Biochemist: Which surface of the target, an OmpA-like domain-containing protein from the Bacteroidota/Chlorobiota group, does this nanobody cover? I number both chains sequentially, without an antibody numbering scheme.

Target: MPEVCTTASELSPAFFERNSSTLTEEARSSLEENADILSQCPNLSVRIEGYAAPGERNTASLSEDRSEAAADFYQNHGVPVTRTMTGGQGQVEGMTSKKGGTRQYRRADSIPEREGDGM

Starting nanobody: EVQLVESGGGLVQPGGSLTLSCAASGFTISKFQLAWYRQAPGKKRELVAGINKRGRADYMDSVKGRFTISRDNAKNSVYLQMNSLRAEDTAVYYCAANRSALGGIETYWGQGTLVTVSS

Folding the sequences together gives this model.
């Protein structure tokens, strides 16, 4: 088993433009690095949490779409459907200011899960 | 109350076919990934097939080309078409629904339906 599979504790988030779930080039680059790790590690699954920033529209569906965009990328890069679990979390809790760096909350987080952790 | 109920199991000869059904109640499957698992006596439960919210499916190697997972969100149901059955496919088959939720994986399981492949 490659060492990366036992030491990987974080995968890179994908960030999005306002009111969009379309992957940017930066997001694709981050997801490609994640997909390479996931492909090396057949016993890892990824739980994908989508988020929206304060002030975005349709935050429930937008956050869901962001998680699905990341999952579609992984699935097109060799990660099986059964290793990619998605869900939108809506608006990030506790944020009230649109000027406080809202780009950082337009995201999909990829959380590695070992066999049995979420089952 | 949330339920997944499998049906369609039974006794079948090698080379035969069965269709398993799993009906969900108390929640809508449209927000969930769906999967079929199986467990043979004395063995660990193993993933057979999975299908994401958009209909993309993946399969374990030993069933690929013989089994087909499908979903019908309007009927709130997931199916497993099993063709060219072999003795080693004998198991209790379970359907499962899962999705990413904040802080974990939300998973519902069915009670299982027995498939016996015997001459």
């Amino acid at each position: 088993m490659p060492e990366v599979c036992t030491t990987a504790s974080e995968l890179s988030p994908a960030f999005f433009e306002r009111n969009s779930s379309t992957l940017t080039e930066e997001a694709r680059s981050s997801l490609e690095e994640n997909a390479d790790i996931l492909s090396q590690c057949p016993n890892l699954s990824v739980r994908i949490e989508g988020y929206a920033a304060p002030g975005e529209r349709n935050t429930a569906s937008l956050s869901e779409d962001r998680s699905e965009a990341a999952a579609d990328f992984y699935q097109n890069h060799g990660v099986p459907v059964t290793r990619t679990m998605t869900g939108g979390q809506g608006q990030v809790e506790g944020m009230t200011s649109k000027k406080g760096g809202t780009r950082q909350y337009r995201r999909a987080d990829s959380i590695p899960e070992r066999e049995g952790d979420g089952m | 109350e949330v339920q997944l109920v499998e049906s369609g199991g039974g006794l079948v000869q090698p080379g035969g076919s069965l269709t398993l059904s799993c009906a969900a109640s108390g929640f809508t499957i449209s927000k969930f990934q769906l999967a079929w698992y199986r467990q043979a006596p004395g063995k660990k439960r193993e993933l057979v097939a999975g299908i994401n919210k958009r209909g993309r499916a993946d399969y374990m190697d030993s069933v690929k080309g013989r089994f087909t997972i499908s979903r019908d969100n309007a009927k709130n149901s997931v199916y497993l078409q099993m063709n060219s059955l072999r003795a080693e496919d004998t198991a209790v088959y379970y359907c499962a629904a899962n999705r990413s939720a904040l802080g974990g994986i939300e998973t519902y399981w069915g009670q299982g339906t027995l498939v016996t492949v015997s001459s």

Structural biologist: It covers the edge of a sheet, the neighbouring helix and a connecting loop. The binder's CDR2 faces the target's acidic helix residues E64, E68 and D72 and its loop around V81. Binder Q33 in CDR1 hydrogen-bonds to the target backbone, while CDR3 lies against target R47, M85 and T86 in the strands. All structures and binding effects here are computed, and would take experiments to confirm.

Biochemist: The first trial is R54Y. Is it worth synthesizing for tighter binding?

Structural biologist: No, it is predicted to bind worse. Binder R54 in CDR2 forms salt bridges with target E68 and D72, whereas tyrosine only grazes E68. A bulky aromatic ring may be a poor match for this acidic patch. The starting sequence remains the working design.

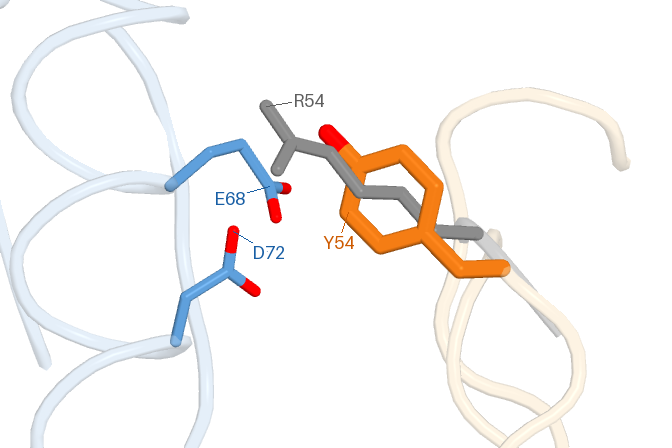
R54Y beside target E68 and D72, with the old side chain gray, the new one orange and target residues blue. The close-ups each come from a single predicted structure, whose polar contacts are dashed; a bond that most other predictions lack is treated as absent in the text.

Biochemist: Does G50S undermine what the working design does well?

Structural biologist: Yes, predicted binding weakens, so glycine stays. Either residue at this CDR2 position only brushes target V81 and T82. Binder Q33 gains packing on target V81 but loses its hydrogen bonds to the T84 and T86 backbone, so the cost may be indirect.

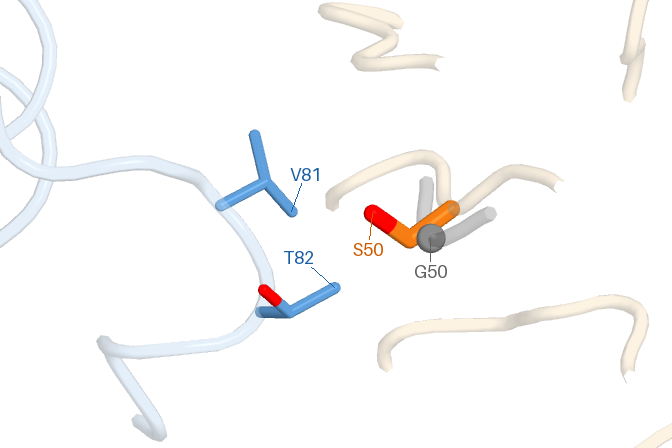
G50S with target V81 and T82.

Biochemist: Is Q33V/R54H favourable or unfavourable?

Structural biologist: Neither; it is predicted to be neutral and is not kept. Binder V33 trades glutamine's hydrogen bonds and its packing on target M85 for packing on T82. Binder H54 replaces the salt bridges with a hydrogen bond to target E68. The original contacts seem replaceable, unless the mutations offset each other.

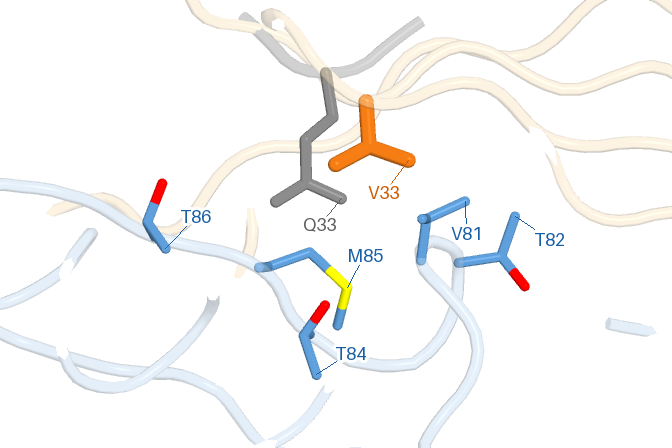
Q33V with target V81, T82, T84, M85 and T86.

Biochemist: Does N98A/L102R bind worse than the working design?

Structural biologist: No, it is predicted to bind better, and both CDR3 mutations carry forward. Binder N98 hardly reaches target M85, while alanine packs against M85 and M119, plausibly because a nonpolar side chain suits methionines. Binder R102 keeps leucine's backbone hydrogen bond to target Q89. This trial cannot divide the credit.

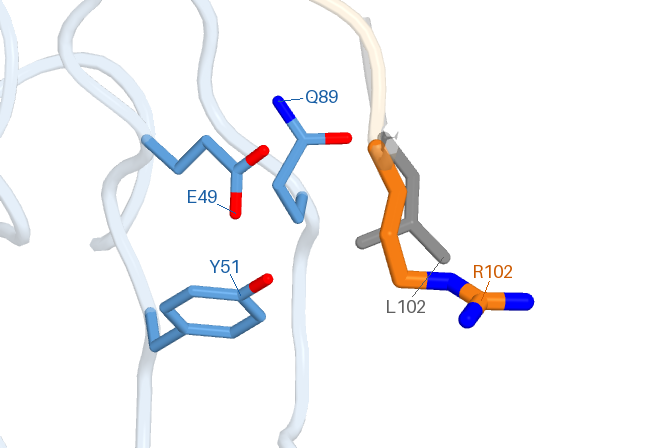
L102R with target E49, Y51 and Q89.

Biochemist: Would R54T be worth making for a tighter binder?

Structural biologist: Probably not; computed binding is about unchanged, and arginine stays. Threonine has no lasting contact with the target, so the salt bridges of binder R54 appear dispensable. The earlier penalty probably reflects something about tyrosine beyond the lost charge.

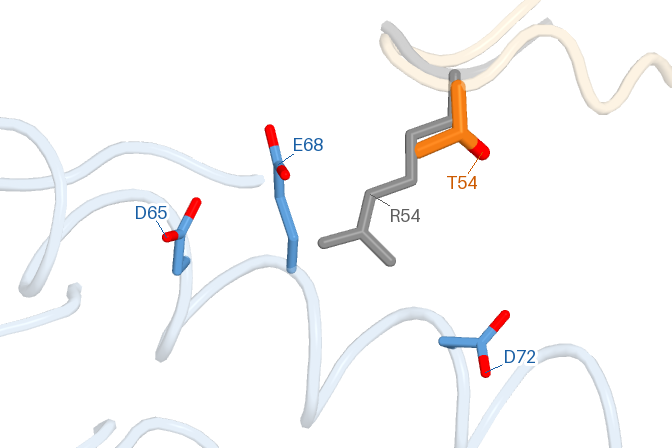
R54T with target D65, E68 and D72.

Biochemist: Does S100A undercut the working design?

Structural biologist: No, it builds on it in the predictions and is kept. This CDR3 residue still packs against target R47, M85 and T86, and its backbone still bonds to T86 and Q89. Serine's hydrogen bond to the target I48 backbone goes, as does one from binder A101 to target R47. Perhaps burying the hydroxyl costs more than its bond repays.

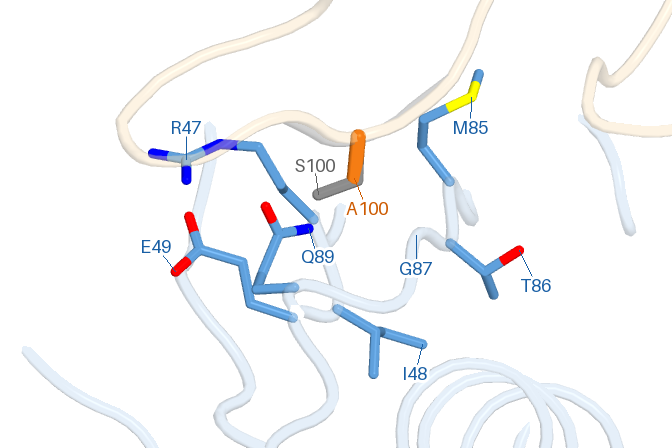
S100A with target R47, I48, M85, T86 and Q89.

Biochemist: How does D58Y affect binding, favourably or unfavourably?

Structural biologist: Very unfavourably, by prediction, so it is dropped. Binder D58 in CDR2 rests against target P80 and V81 and hydrogen-bonds to the V81 backbone. Tyrosine packs on V81 and T82 without that bond, and binder Q33 loses its own bond to target V81. A short carboxylate seems to fit this loop better than a ring.

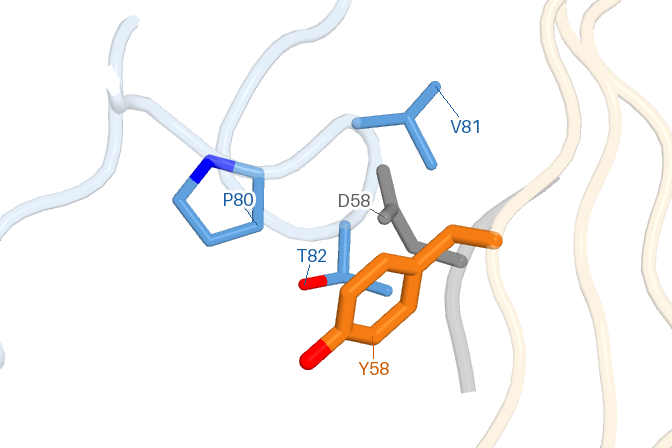
D58Y with target P80, V81 and T82.

Biochemist: Is G50L a poorer binder than the working design?

Structural biologist: No, they are predicted to be comparable, and glycine stays. Leucine packs against target V81, and binder R99 gains a salt bridge to target E64. However, binder Q33, N52 and R56 lose hydrogen bonds to target V81, Q75 and N76, respectively, so gains and losses may cancel.

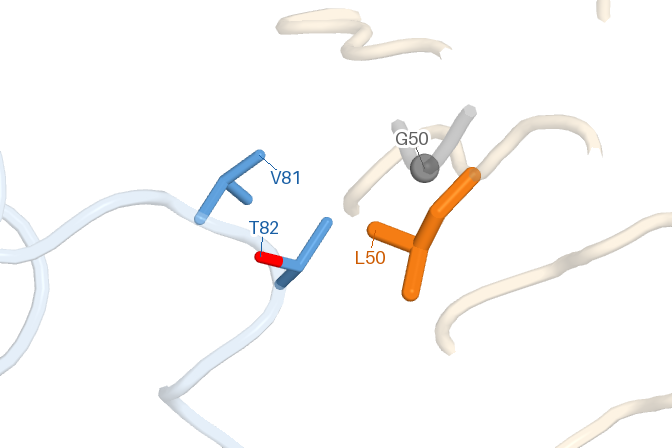
G50L with target V81 and T82.

Biochemist: Does G103P/T107G merit synthesis if I want tighter binding?

Structural biologist: No, it is expected to bind far worse and is discarded. In CDR3, the backbone of binder G103 bonds to target E49, while binder T107 has no stable contact. The variant cannot be placed reliably, so its contacts are unknown. Proline may distort the loop, or glycine may loosen it.

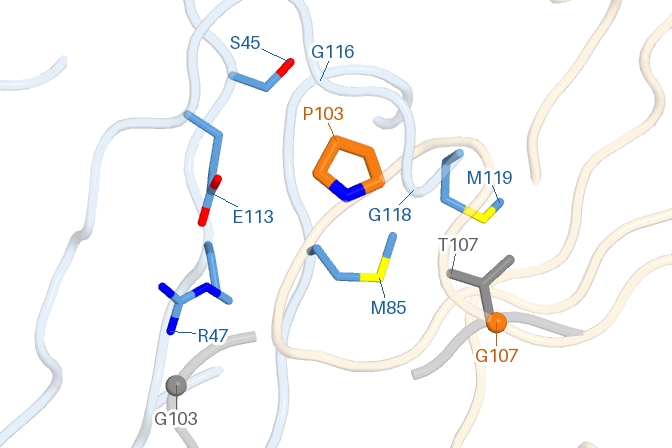
G103P/T107G laid onto the working design's pose, near target R47, M85 and M119.

Biochemist: Does Q33W/G50N compromise the working design?

Structural biologist: Yes, predicted binding falls sharply, and neither mutation is kept. Binder Q33 bonds to the backbone of target V81 and T84, with binder G50 close to the same loop. No trustworthy pose emerges for the variant, so crowding by the larger side chains is only a guess.

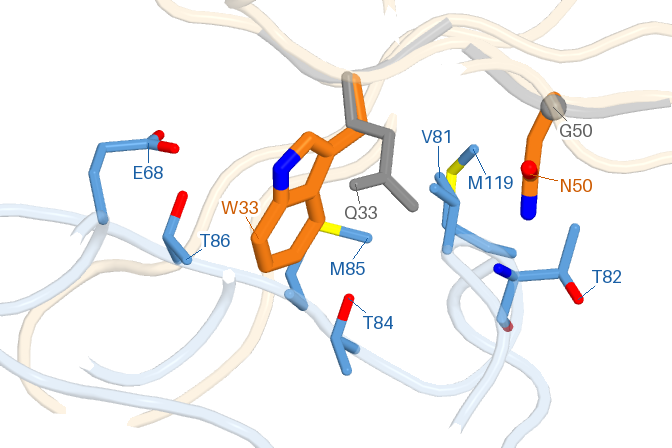
Q33W/G50N laid onto the working design's pose, near target V81, T82, T84 and M85.

Biochemist: Would you call I51A/G103Q favourable or unfavourable?

Structural biologist: Unfavourable in the predictions, so the working design stands. Binder position 51 in CDR2 still only skims target V81, and binder Q103 retains the backbone bond to target E49. Binder Q33 loses its bond to target V81, but that also happens with the neutral G50L, so the contacts leave this result unexplained.

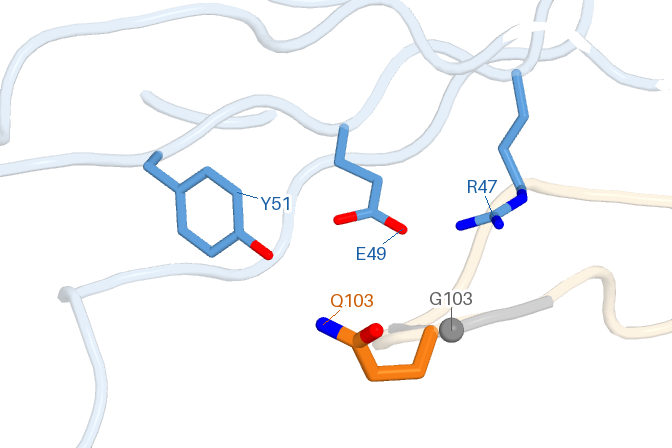
G103Q with target R47, E49 and Y51.

Biochemist: Is K31R/A101I worse at binding than the working design?

Structural biologist: No, it is modelled as better, and both mutations are adopted. In CDR1, binder K31 has no persistent contact, and arginine just reaches target A60, S61 and E64. In CDR3, isoleucine grazes target R47, E49 and Q89, as alanine does. The gain may come through other residues: binder K53 now packs against target E64, and binder R102 hydrogen-bonds to target Y51.

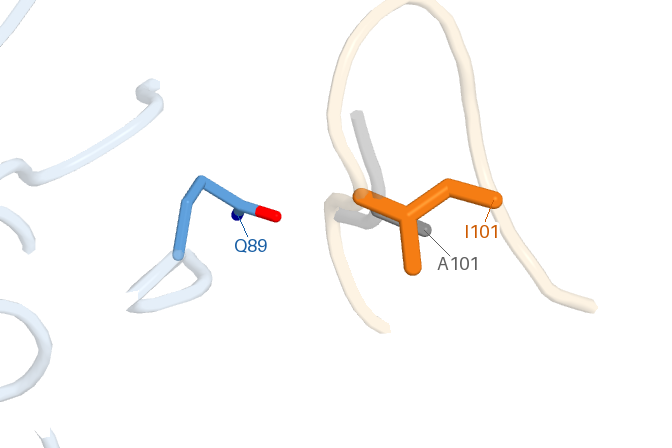
A101I with target Q89.

Biochemist: For tighter binding, should I synthesize G50K/A96T?

Structural biologist: Probably not; predicted binding is about the same, so the pair is left out. Unlike glycine, binder K50 packs against target V81 and T82 and bonds to the T84 backbone. Binder Q33 meanwhile shifts its hydrogen bonds from target V81 and T84 to T86, which looks like an even exchange. Binder position 96, at the base of CDR3, makes no lasting contact either way.

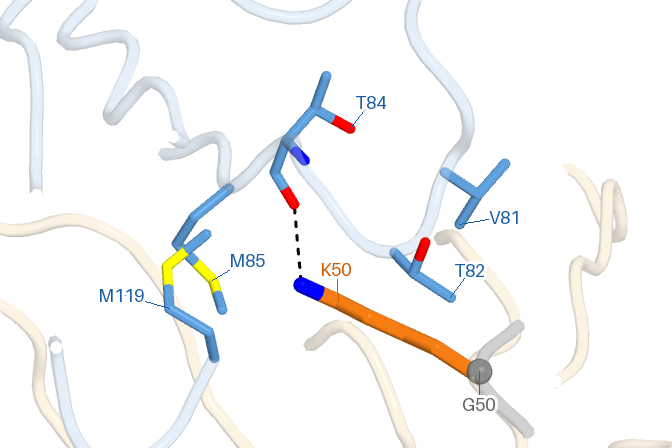
G50K with target V81, T82, T84 and M85.

Biochemist: Does A98N/A100T undermine the working design's strengths?

Structural biologist: Yes, by a large predicted margin, so both alanines stay. Binder N98 gives up alanine's packing on target M85. Binder T100 adds contacts with target I48 and E49 and hydrogen bonds to the strand backbone, yet also stops packing on M85. The bond from binder R102 to target Y51 disappears too. Both positions seem to prefer small nonpolar residues, though their shares of the loss are unknown.

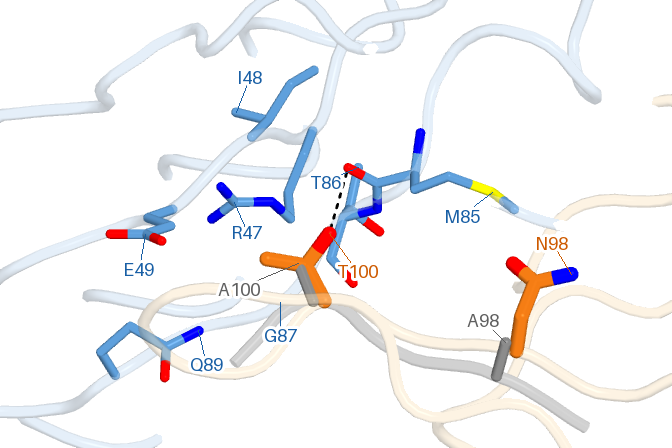
A98N/A100T with target R47, I48, E49, M85 and T86.

Biochemist: Is D58I/R102L favourable for binding or unfavourable?

Structural biologist: Strongly unfavourable as computed, and it is set aside. Binder I58 packs on target V81 and T82, but its side chain cannot make aspartate's hydrogen bond. Binder L102 keeps the backbone bond to target Q89 while losing arginine's packing and hydrogen bond with target Y51. Either loss could matter.

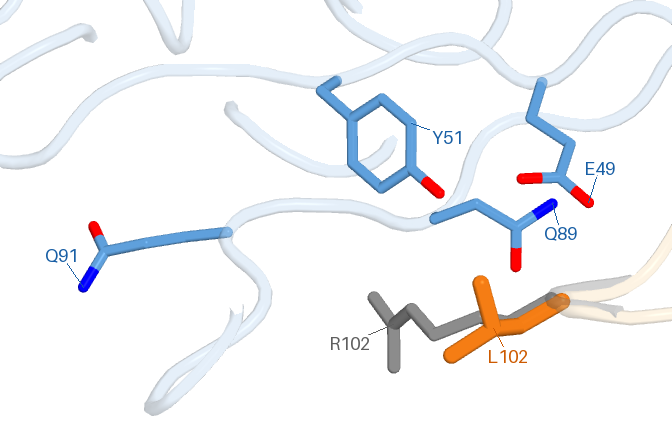
R102L with target E49, Y51, Q89 and Q91.

Biochemist: Does I101L/R102L bind less well than the working design?

Structural biologist: Yes, far less well by prediction, so it is not kept. Binder L101 retains only a faint touch on target Q89, and binder L102 again loses target Y51. With binder D58 intact, this hints that the arginine matters, although replacing isoleucine could also alter the loop's shape.

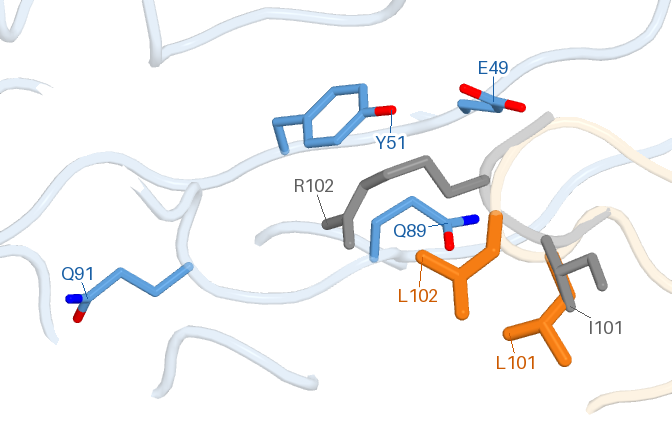
I101L/R102L with target E49, Y51, Q89 and Q91.

Biochemist: Is the reversion R31K worth making to tighten binding?

Structural biologist: Probably not; modelled binding hardly moves, and arginine stays. Lysine brushes only target E64, where arginine also brushes A60 and S61. This suggests that A101I supplies the earlier gain of K31R/A101I, perhaps because a beta-branched side chain steadies CDR3.

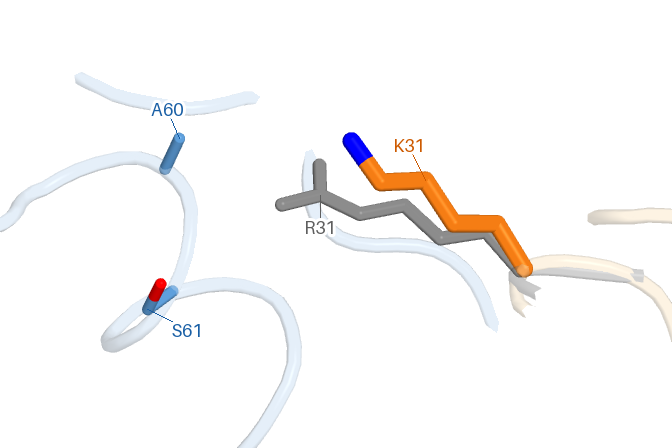
R31K with target A60 and S61.

Biochemist: Does D58Y undermine the working design as it now stands?

Structural biologist: Yes, it is predicted to bind worse, though by less than in its earlier trial, and aspartate stays. Tyrosine again loses the packing on target P80 and the bond to the V81 backbone. Binder N52 and R56 also lose hydrogen bonds to target Q75, suggesting that the ring disturbs its CDR2 neighbours.

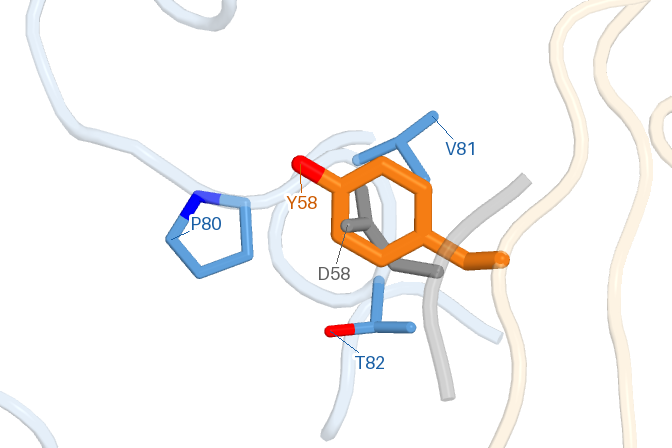
D58Y with target P80, V81 and T82.

Biochemist: Which design is best overall?

Structural biologist: The one carrying K31R/N98A/S100A/A101I/L102R. It is predicted to bind far better than the start, and its interface is modelled with confidence.

Final nanobody: EVQLVESGGGLVQPGGSLTLSCAASGFTISRFQLAWYRQAPGKKRELVAGINKRGRADYMDSVKGRFTISRDNAKNSVYLQMNSLRAEDTAVYYCAAARAIRGGIETYWGQGTLVTVSS

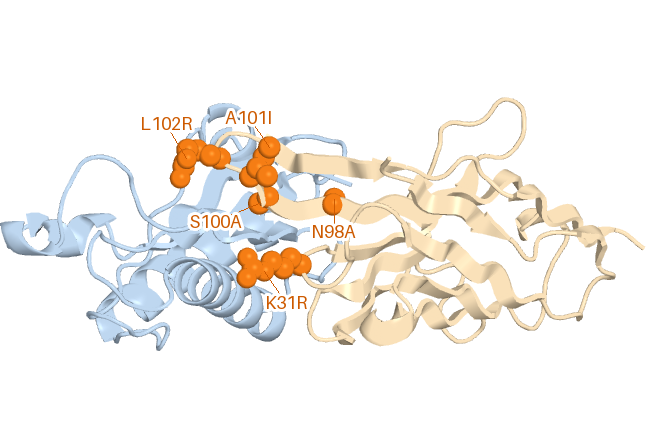
The final complex, with the target pale blue, the binder pale orange and side chains that differ from the start as orange spheres.

Biochemist: What does this target want from a binder?

Structural biologist: The predictions favour a CDR3 lying close along the target's strands, with its backbone bonded to target T86, Q89 and E49. Alanine suits binder position 100, and probably 98, against target M85. Binder I101 is favoured, as is R102 reaching target Y51, although that arginine is never changed alone.

In CDR2, the predictions favour binder D58 bonded to the target V81 backbone. Binder K53 pairs with target E64 and E68, and binder N52 and R56 bond to target Q75, but no trial replaces them. Binder position 31 accepts lysine or arginine, and 54 need not be charged.

On the same computed evidence, avoid tyrosine at binder positions 54 and 58 and serine at 50, and be wary of W33, T100, L102 and P103, each part of a pair that fares badly. Extra contacts alone are a poor guide: filling position 50 with leucine or lysine adds packing without improving predicted binding.